# Side-chain swaps in a minibinder against a Plateaulakevirus head stabilization/decoration protein

A tyrosine near the target's N-terminus marks the binding site, where an asparagine, a methionine and a leucine of the binder gather around it. The target is the head stabilization/decoration protein of Plateaulakevirus, and the binder is an 81-residue helical miniprotein. All structures and binding effects here are model predictions, so experiments might show something different.

Target sequence: MNRLESVSQFYSDLVLGVVEASDIGYSVEEVSVTWAASMAAGALLKADGTWAAIADAANVASVLIDARVTREAQDFVVGTQYKLVVAKRALTLNKNLLKFSDGAINAAGVTALEAKGIKVTDKVVG

Starting binder: GLPPLTPKEERMVMNFLLNYVYRKMKKLPEEEWKELAKKLKKRLEEWLRENKDKGARLDDMEKYFDEALEEEREEWKRRHQ

Binder helix 1 makes most of the interface, running from target S8 and Y11 across a hydrophobic patch to the acidic E30 and D66. Helix 2 lies near target A21 to G25, while the following loop and helix 3 meet the target's N-terminus. Swaps always refer to the binder and are made on the template, the best design so far, which is initially the starting binder.

1. K8→T and A56→Y. K8, in helix 1, rests against target S8, and the loop residue A56 forms a backbone-to-backbone hydrogen bond with target L4. When the pair is modeled, the complex is destabilized, and the template stays. No reliable pose emerges. Threonine's branching may weaken the helix, or tyrosine may crowd the loop.

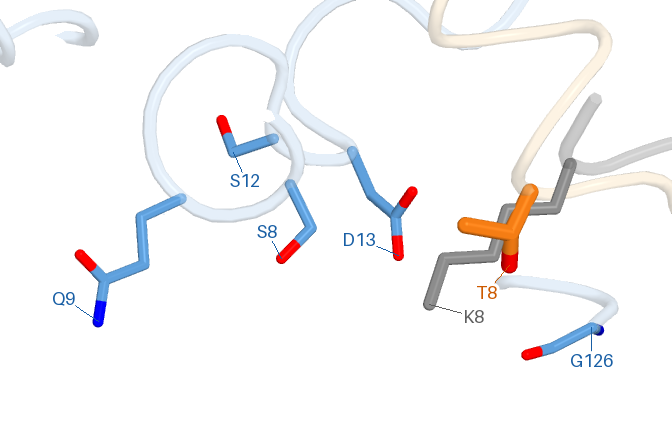
K8→T near target S8, Q9 and S12, with the old side chain gray, the new one orange and target residues blue. Each close-up shows one of several predicted models, with close polar atoms joined by dashes; the discussion ignores those that don't recur across predictions.

2. L18→T and N19→I, both in helix 1. L18 sits among target V15, V18, I24 and V28, while N19 touches target D66 and A67 and hydrogen-bonds to the A67 backbone. According to the prediction, the swaps make the binder much worse at holding the target, and both are dropped. The new contacts are uncertain, but threonine probably underfills the hydrophobic patch, and isoleucine's side chain cannot form hydrogen bonds.

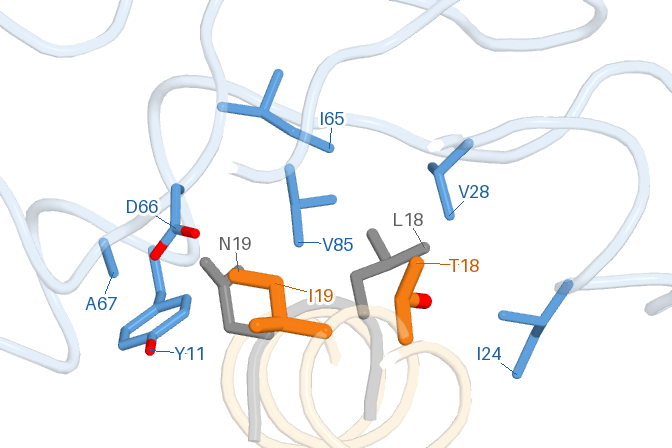
L18→T and N19→I with target I24, V28, D66 and A67.

3. N19→F and Y22→H. N19 bonds to the backbone of target A67, and Y22, one turn along, leans on target E30. In this variant, predicted recognition of the target is poorer than in the template, which is kept. The binder cannot be placed with confidence. Losing the amide may matter, as may the smaller ring at position 22.

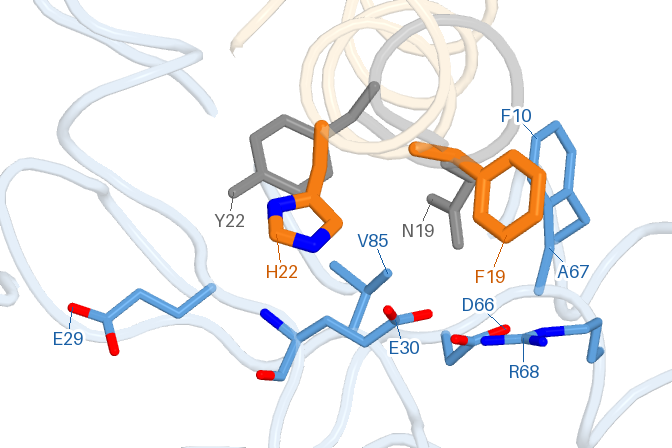
N19→F and Y22→H with target E30, D66 and A67.

4. R11→P and M61→V. R11, in helix 1, hydrogen-bonds to the backbone of target S12 and V125 and lies against S12 and L16. M61, in helix 3, only grazes target L4. The modeled complex is strongly destabilized, so neither swap is retained. There is no dependable pose, but proline is the likelier cause, since it removes arginine's hydrogen-bond donors and tends to break helices.

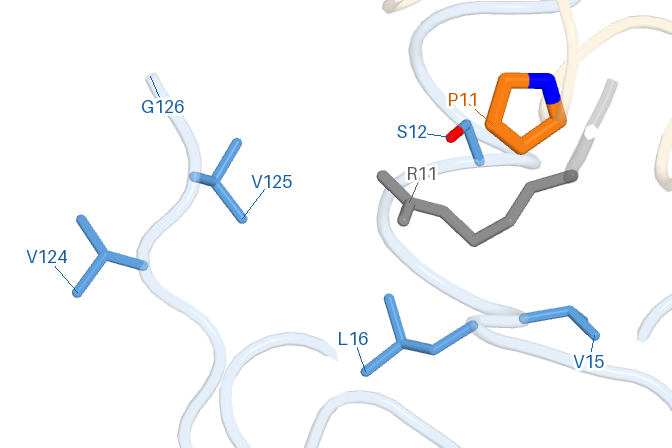
R11→P beside target S12, L16 and V125.

5. N15→L and K34→R. N15, in helix 1, touches target Y11 and hydrogen-bonds to the backbone of Y11 and V15. K34, in helix 2, meets target S22. The prediction makes this binder worse at holding the target, and the template stands. Its contacts are unresolved. Arginine keeps the charge at position 34, so suspicion falls on leucine, which is close to asparagine in size but lacks its amide.

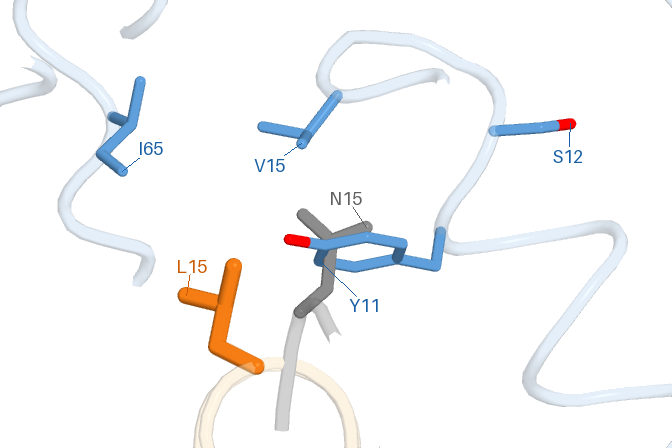
N15→L beside target Y11, S12 and V15.

6. K8→G and R23→K. K8 contacts target S8. R23, farther along helix 1, forms a salt bridge with target D66 and lies against the like-charged target R68. Computed recognition is far poorer than in the template, and the design is set aside without a trustworthy pose. Glycine may loosen the helix, and lysine, though still positive, may not reproduce arginine's reach toward D66.

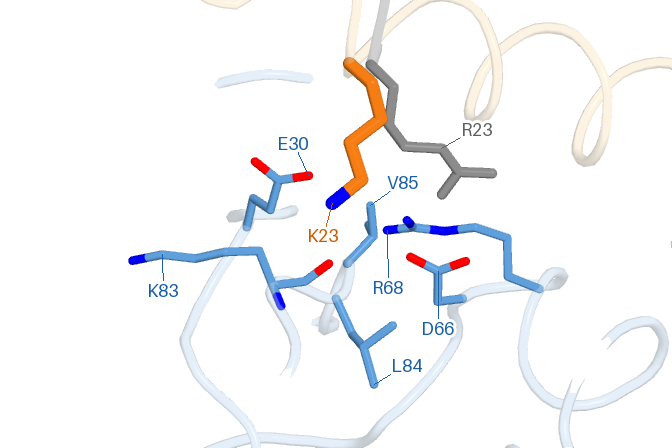
R23→K laid onto the earlier design's pose, near target D66, R68 and V85.

7. R11→F and L58→Q. R11 bonds to the target backbone at S12 and V125. L58, in helix 3, nestles against target L4, Y11 and R71, and its backbone pairs with that of target N2. When these swaps are modeled, the complex is greatly destabilized, and both are discarded. No clear arrangement is found. Each swap plausibly mismatches its site, with a nonpolar ring facing polar backbone and an amide replacing a hydrophobic anchor.

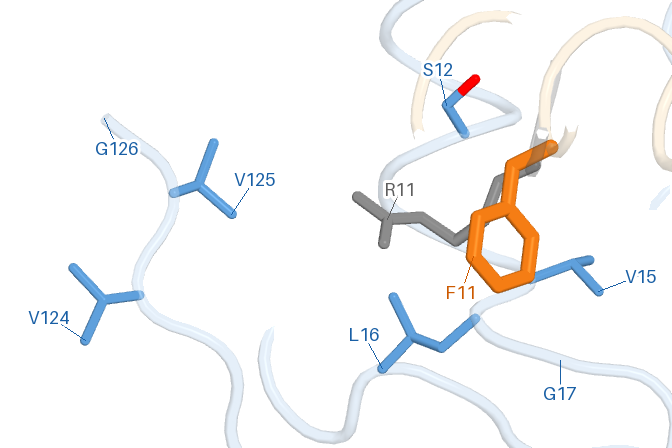
R11→F with target S12, L16 and V125.

8. N19→V and M61→V. N19 reaches the backbone of target A67, whereas M61 makes only glancing contact with target L4. The binder is predicted to hold the target less well, leaving the template unchanged. Although the geometry is uncertain, valine, like isoleucine and phenylalanine before it, offers no side-chain hydrogen bond at position 19. It is also a poor helix former, which could matter at either position.

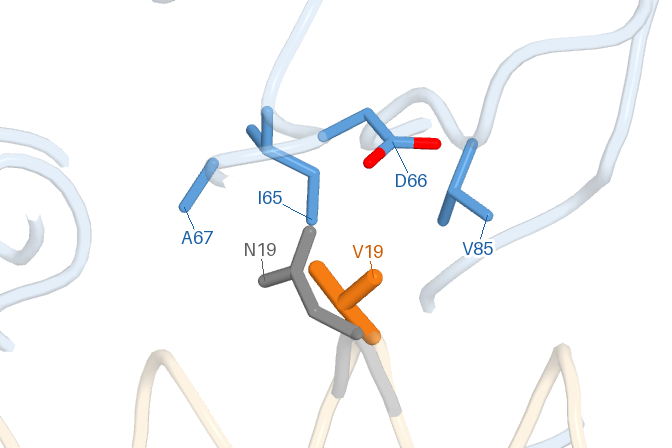
N19→V near target I65, D66 and A67.

9. K8→H and R23→H. The lysine lies on target S8, and the arginine pairs with target D66. Predicted recognition falls below that of the template, which remains in place. The model settles on no firm pose. Histidine is shorter than either residue and mostly uncharged at neutral pH, so a weakened salt bridge is one reasonable explanation.

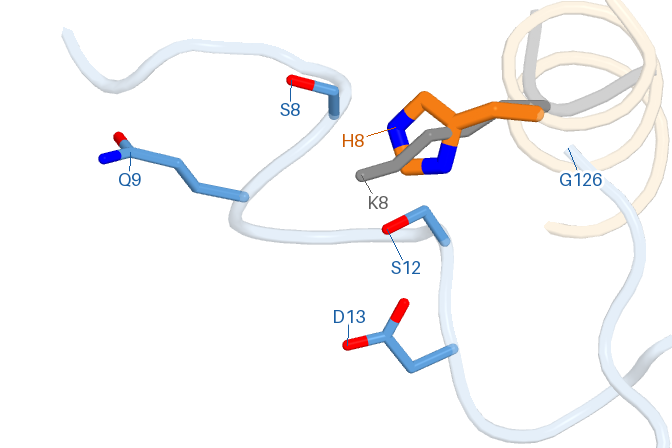
K8→H near target S8, Q9 and S12.

10. R11→E and R23→Y. R11 donates hydrogen bonds to the target backbone at S12 and V125, and R23 balances the charge of target D66. In the model, the complex is severely destabilized, and neither swap goes forward. New contacts cannot be assigned. Glutamate presumably cannot satisfy the backbone carbonyls, and neutral tyrosine cannot replace a salt bridge.

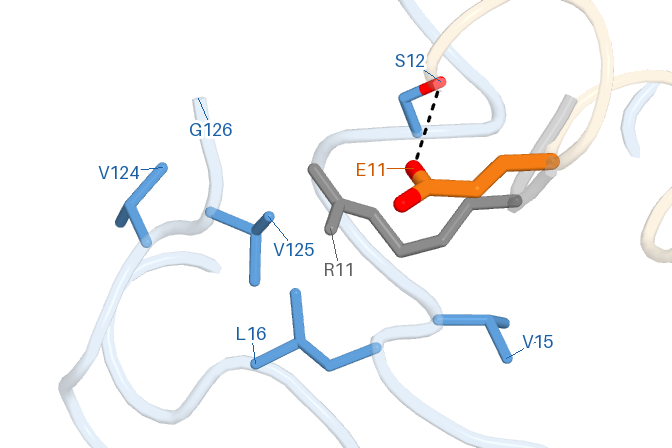
R11→E with target S12, L16, V125 and G126.

11. A56→M and E62→W. A56 pairs with target L4 through the backbone, and E62, in helix 3, forms a salt bridge with target R71. According to the prediction, the binder's hold is weaker, so the template is retained. With no reliable structure, the cause could be the lost charge pair or the added bulk at either position.

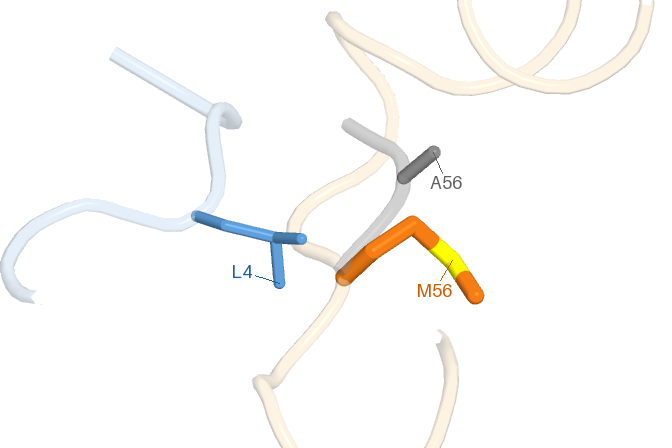
A56→M beside target L4.

12. K41→M and A56→Y. K41, in helix 2, touches target A21, and A56 makes the loop's backbone bond to target L4. Recognition is predicted to be far poorer than in the template, and the pair is dropped. No convincing pose explains the size of the loss. Every design with a larger residue at position 56 fares worse, which suggests crowding, although each also carries another swap.

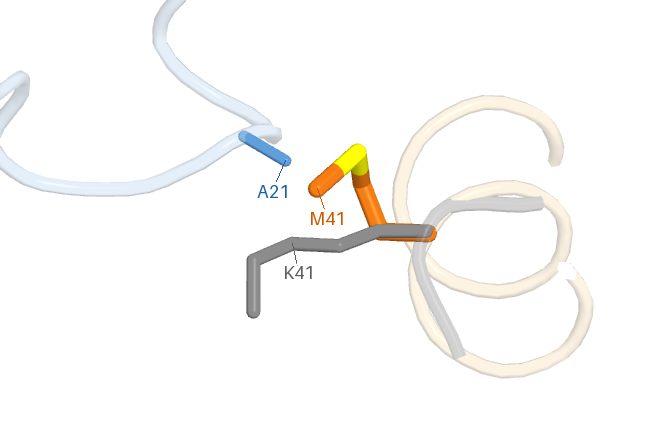
K41→M laid onto the earlier design's pose, beside target A21.

13. L18→V and R23→Y. L18 occupies the hydrophobic patch around target I24 and V28, and R23 bridges to target D66. Modeling the swaps gives a less stable complex, and the template stays. The binder's placement is in doubt. Valine remains nonpolar but may be too short for the patch, while tyrosine removes the charge facing D66.

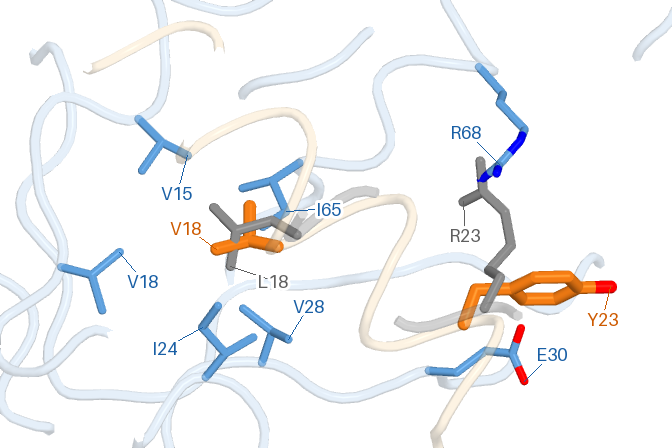
L18→V and R23→Y with target V15, I24, V28, E30 and R68.

14. N15→F and A37→K. N15 bonds to the target backbone at Y11 and V15, and A37, in helix 2, just brushes target A21. The binder is computed to be worse at holding the target, so neither swap is kept. Its contacts remain undetermined. As with leucine in design 5, a nonpolar residue at position 15 probably leaves target backbone groups without a partner.

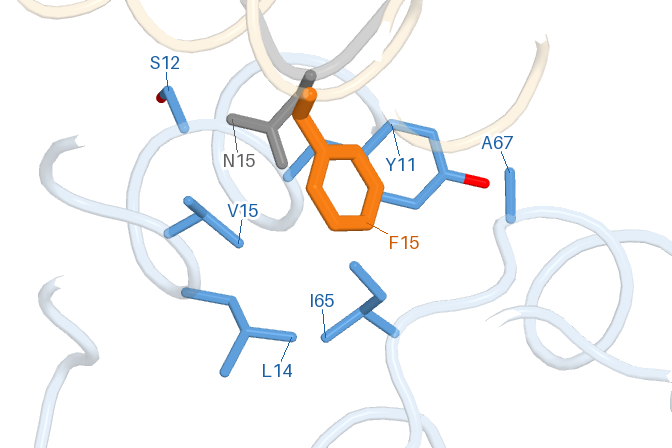
N15→F among target Y11, S12, V15 and I65.

15. W33→R and K34→L, both in helix 2. W33 lies against target G25, and K34 against target S22. In this variant, predicted recognition is greatly improved, and it becomes the template. R33 forms a salt bridge with target D23, and L34 rests against the same aspartate. Elsewhere, binder Y22 gains contact with target G25 and V85, binder R23 also reaches V85, and binder L18 loses touch with target V18 and I24. A positive charge well placed for D23 probably helps, but the two swaps cannot be credited separately.

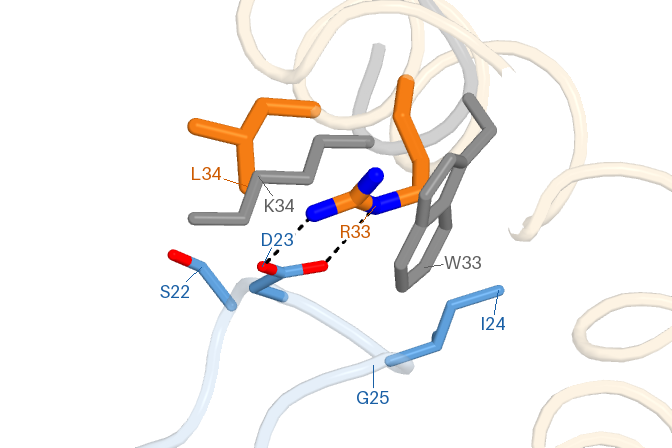
W33→R and K34→L with target S22, D23, I24 and G25.

16. V21→G and R57→T, on the template carrying R33 and L34. V21, in helix 1, presses on target I24, and the loop residue R57 lies along target N2 and R3. When the pair is modeled, the complex is strongly stabilized, and both swaps are kept. G21 scarcely reaches I24, while T57 contacts target M1. Binder L18 regains target I24 and adds L91, and binder Y22 meets target E30 but leaves V85. Binder F16 loses contact with target Y11, and the salt bridge from binder E62 to target R71 disappears. Glycine may give helix 1 room to settle, and threonine may relieve repulsion near target R3. Either or both could account for the gain.

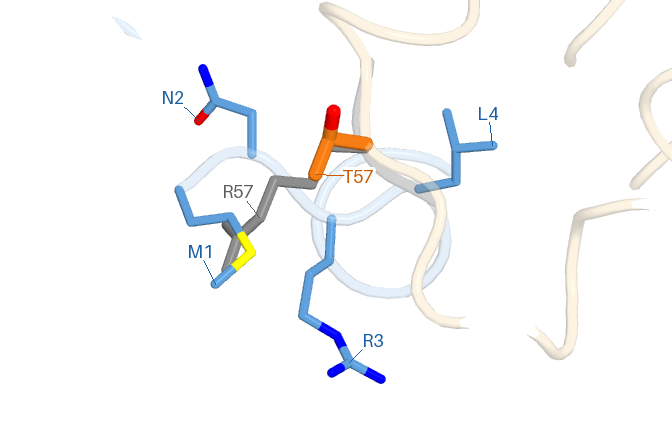
R57→T beside target M1, N2, R3 and L4.

Design 16 is the best overall. It carries V21→G, W33→R, K34→L and R57→T, has a confidently modeled interface, and is predicted to bind far better than the starting binder.

Final binder: GLPPLTPKEERMVMNFLLNYGYRKMKKLPEEERLELAKKLKKRLEEWLRENKDKGATLDDMEKYFDEALEEEREEWKRRHQ

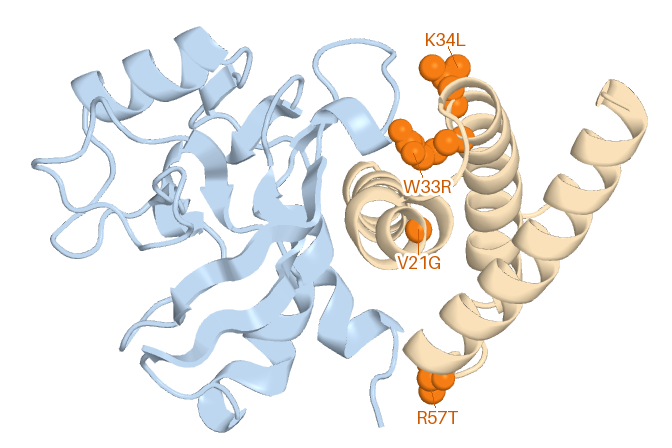
The whole final complex, with the target pale blue, the binder pale orange and side chains that differ from the start as orange spheres.

## What this target wants from a binder

The predictions favor a helix 1 that combines polar anchors with hydrophobic packing. Binder R11, N15 and N19 hydrogen-bond to the target backbone, calling for arginine's long reach and asparagine's compact amide. Binder M14 covers target V15 to V18, leucine at 18 fits against target I24, V28 and L91, and tyrosine at 22 spreads over the neighboring surface. Positive side chains suit the acidic residues, with binder R23, K26 and R33 facing target D66, E30 and D23, respectively.

At the target's N-terminus, the models favor backbone pairing through binder A56 and L58, with that leucine resting against target L4 and Y11. They also prefer arginine at binder position 33 together with leucine at 34, and glycine at 21 together with threonine at 57.

Because the swaps come in pairs, advice on any single position is an inference. The predictions argue most consistently against replacing R11, since every such design fares far worse. They also disfavor designs with nonpolar residues at binder positions 15 or 19, smaller residues at 18, a polar residue at 58, bulk at 56, or replacements for K8 and R23.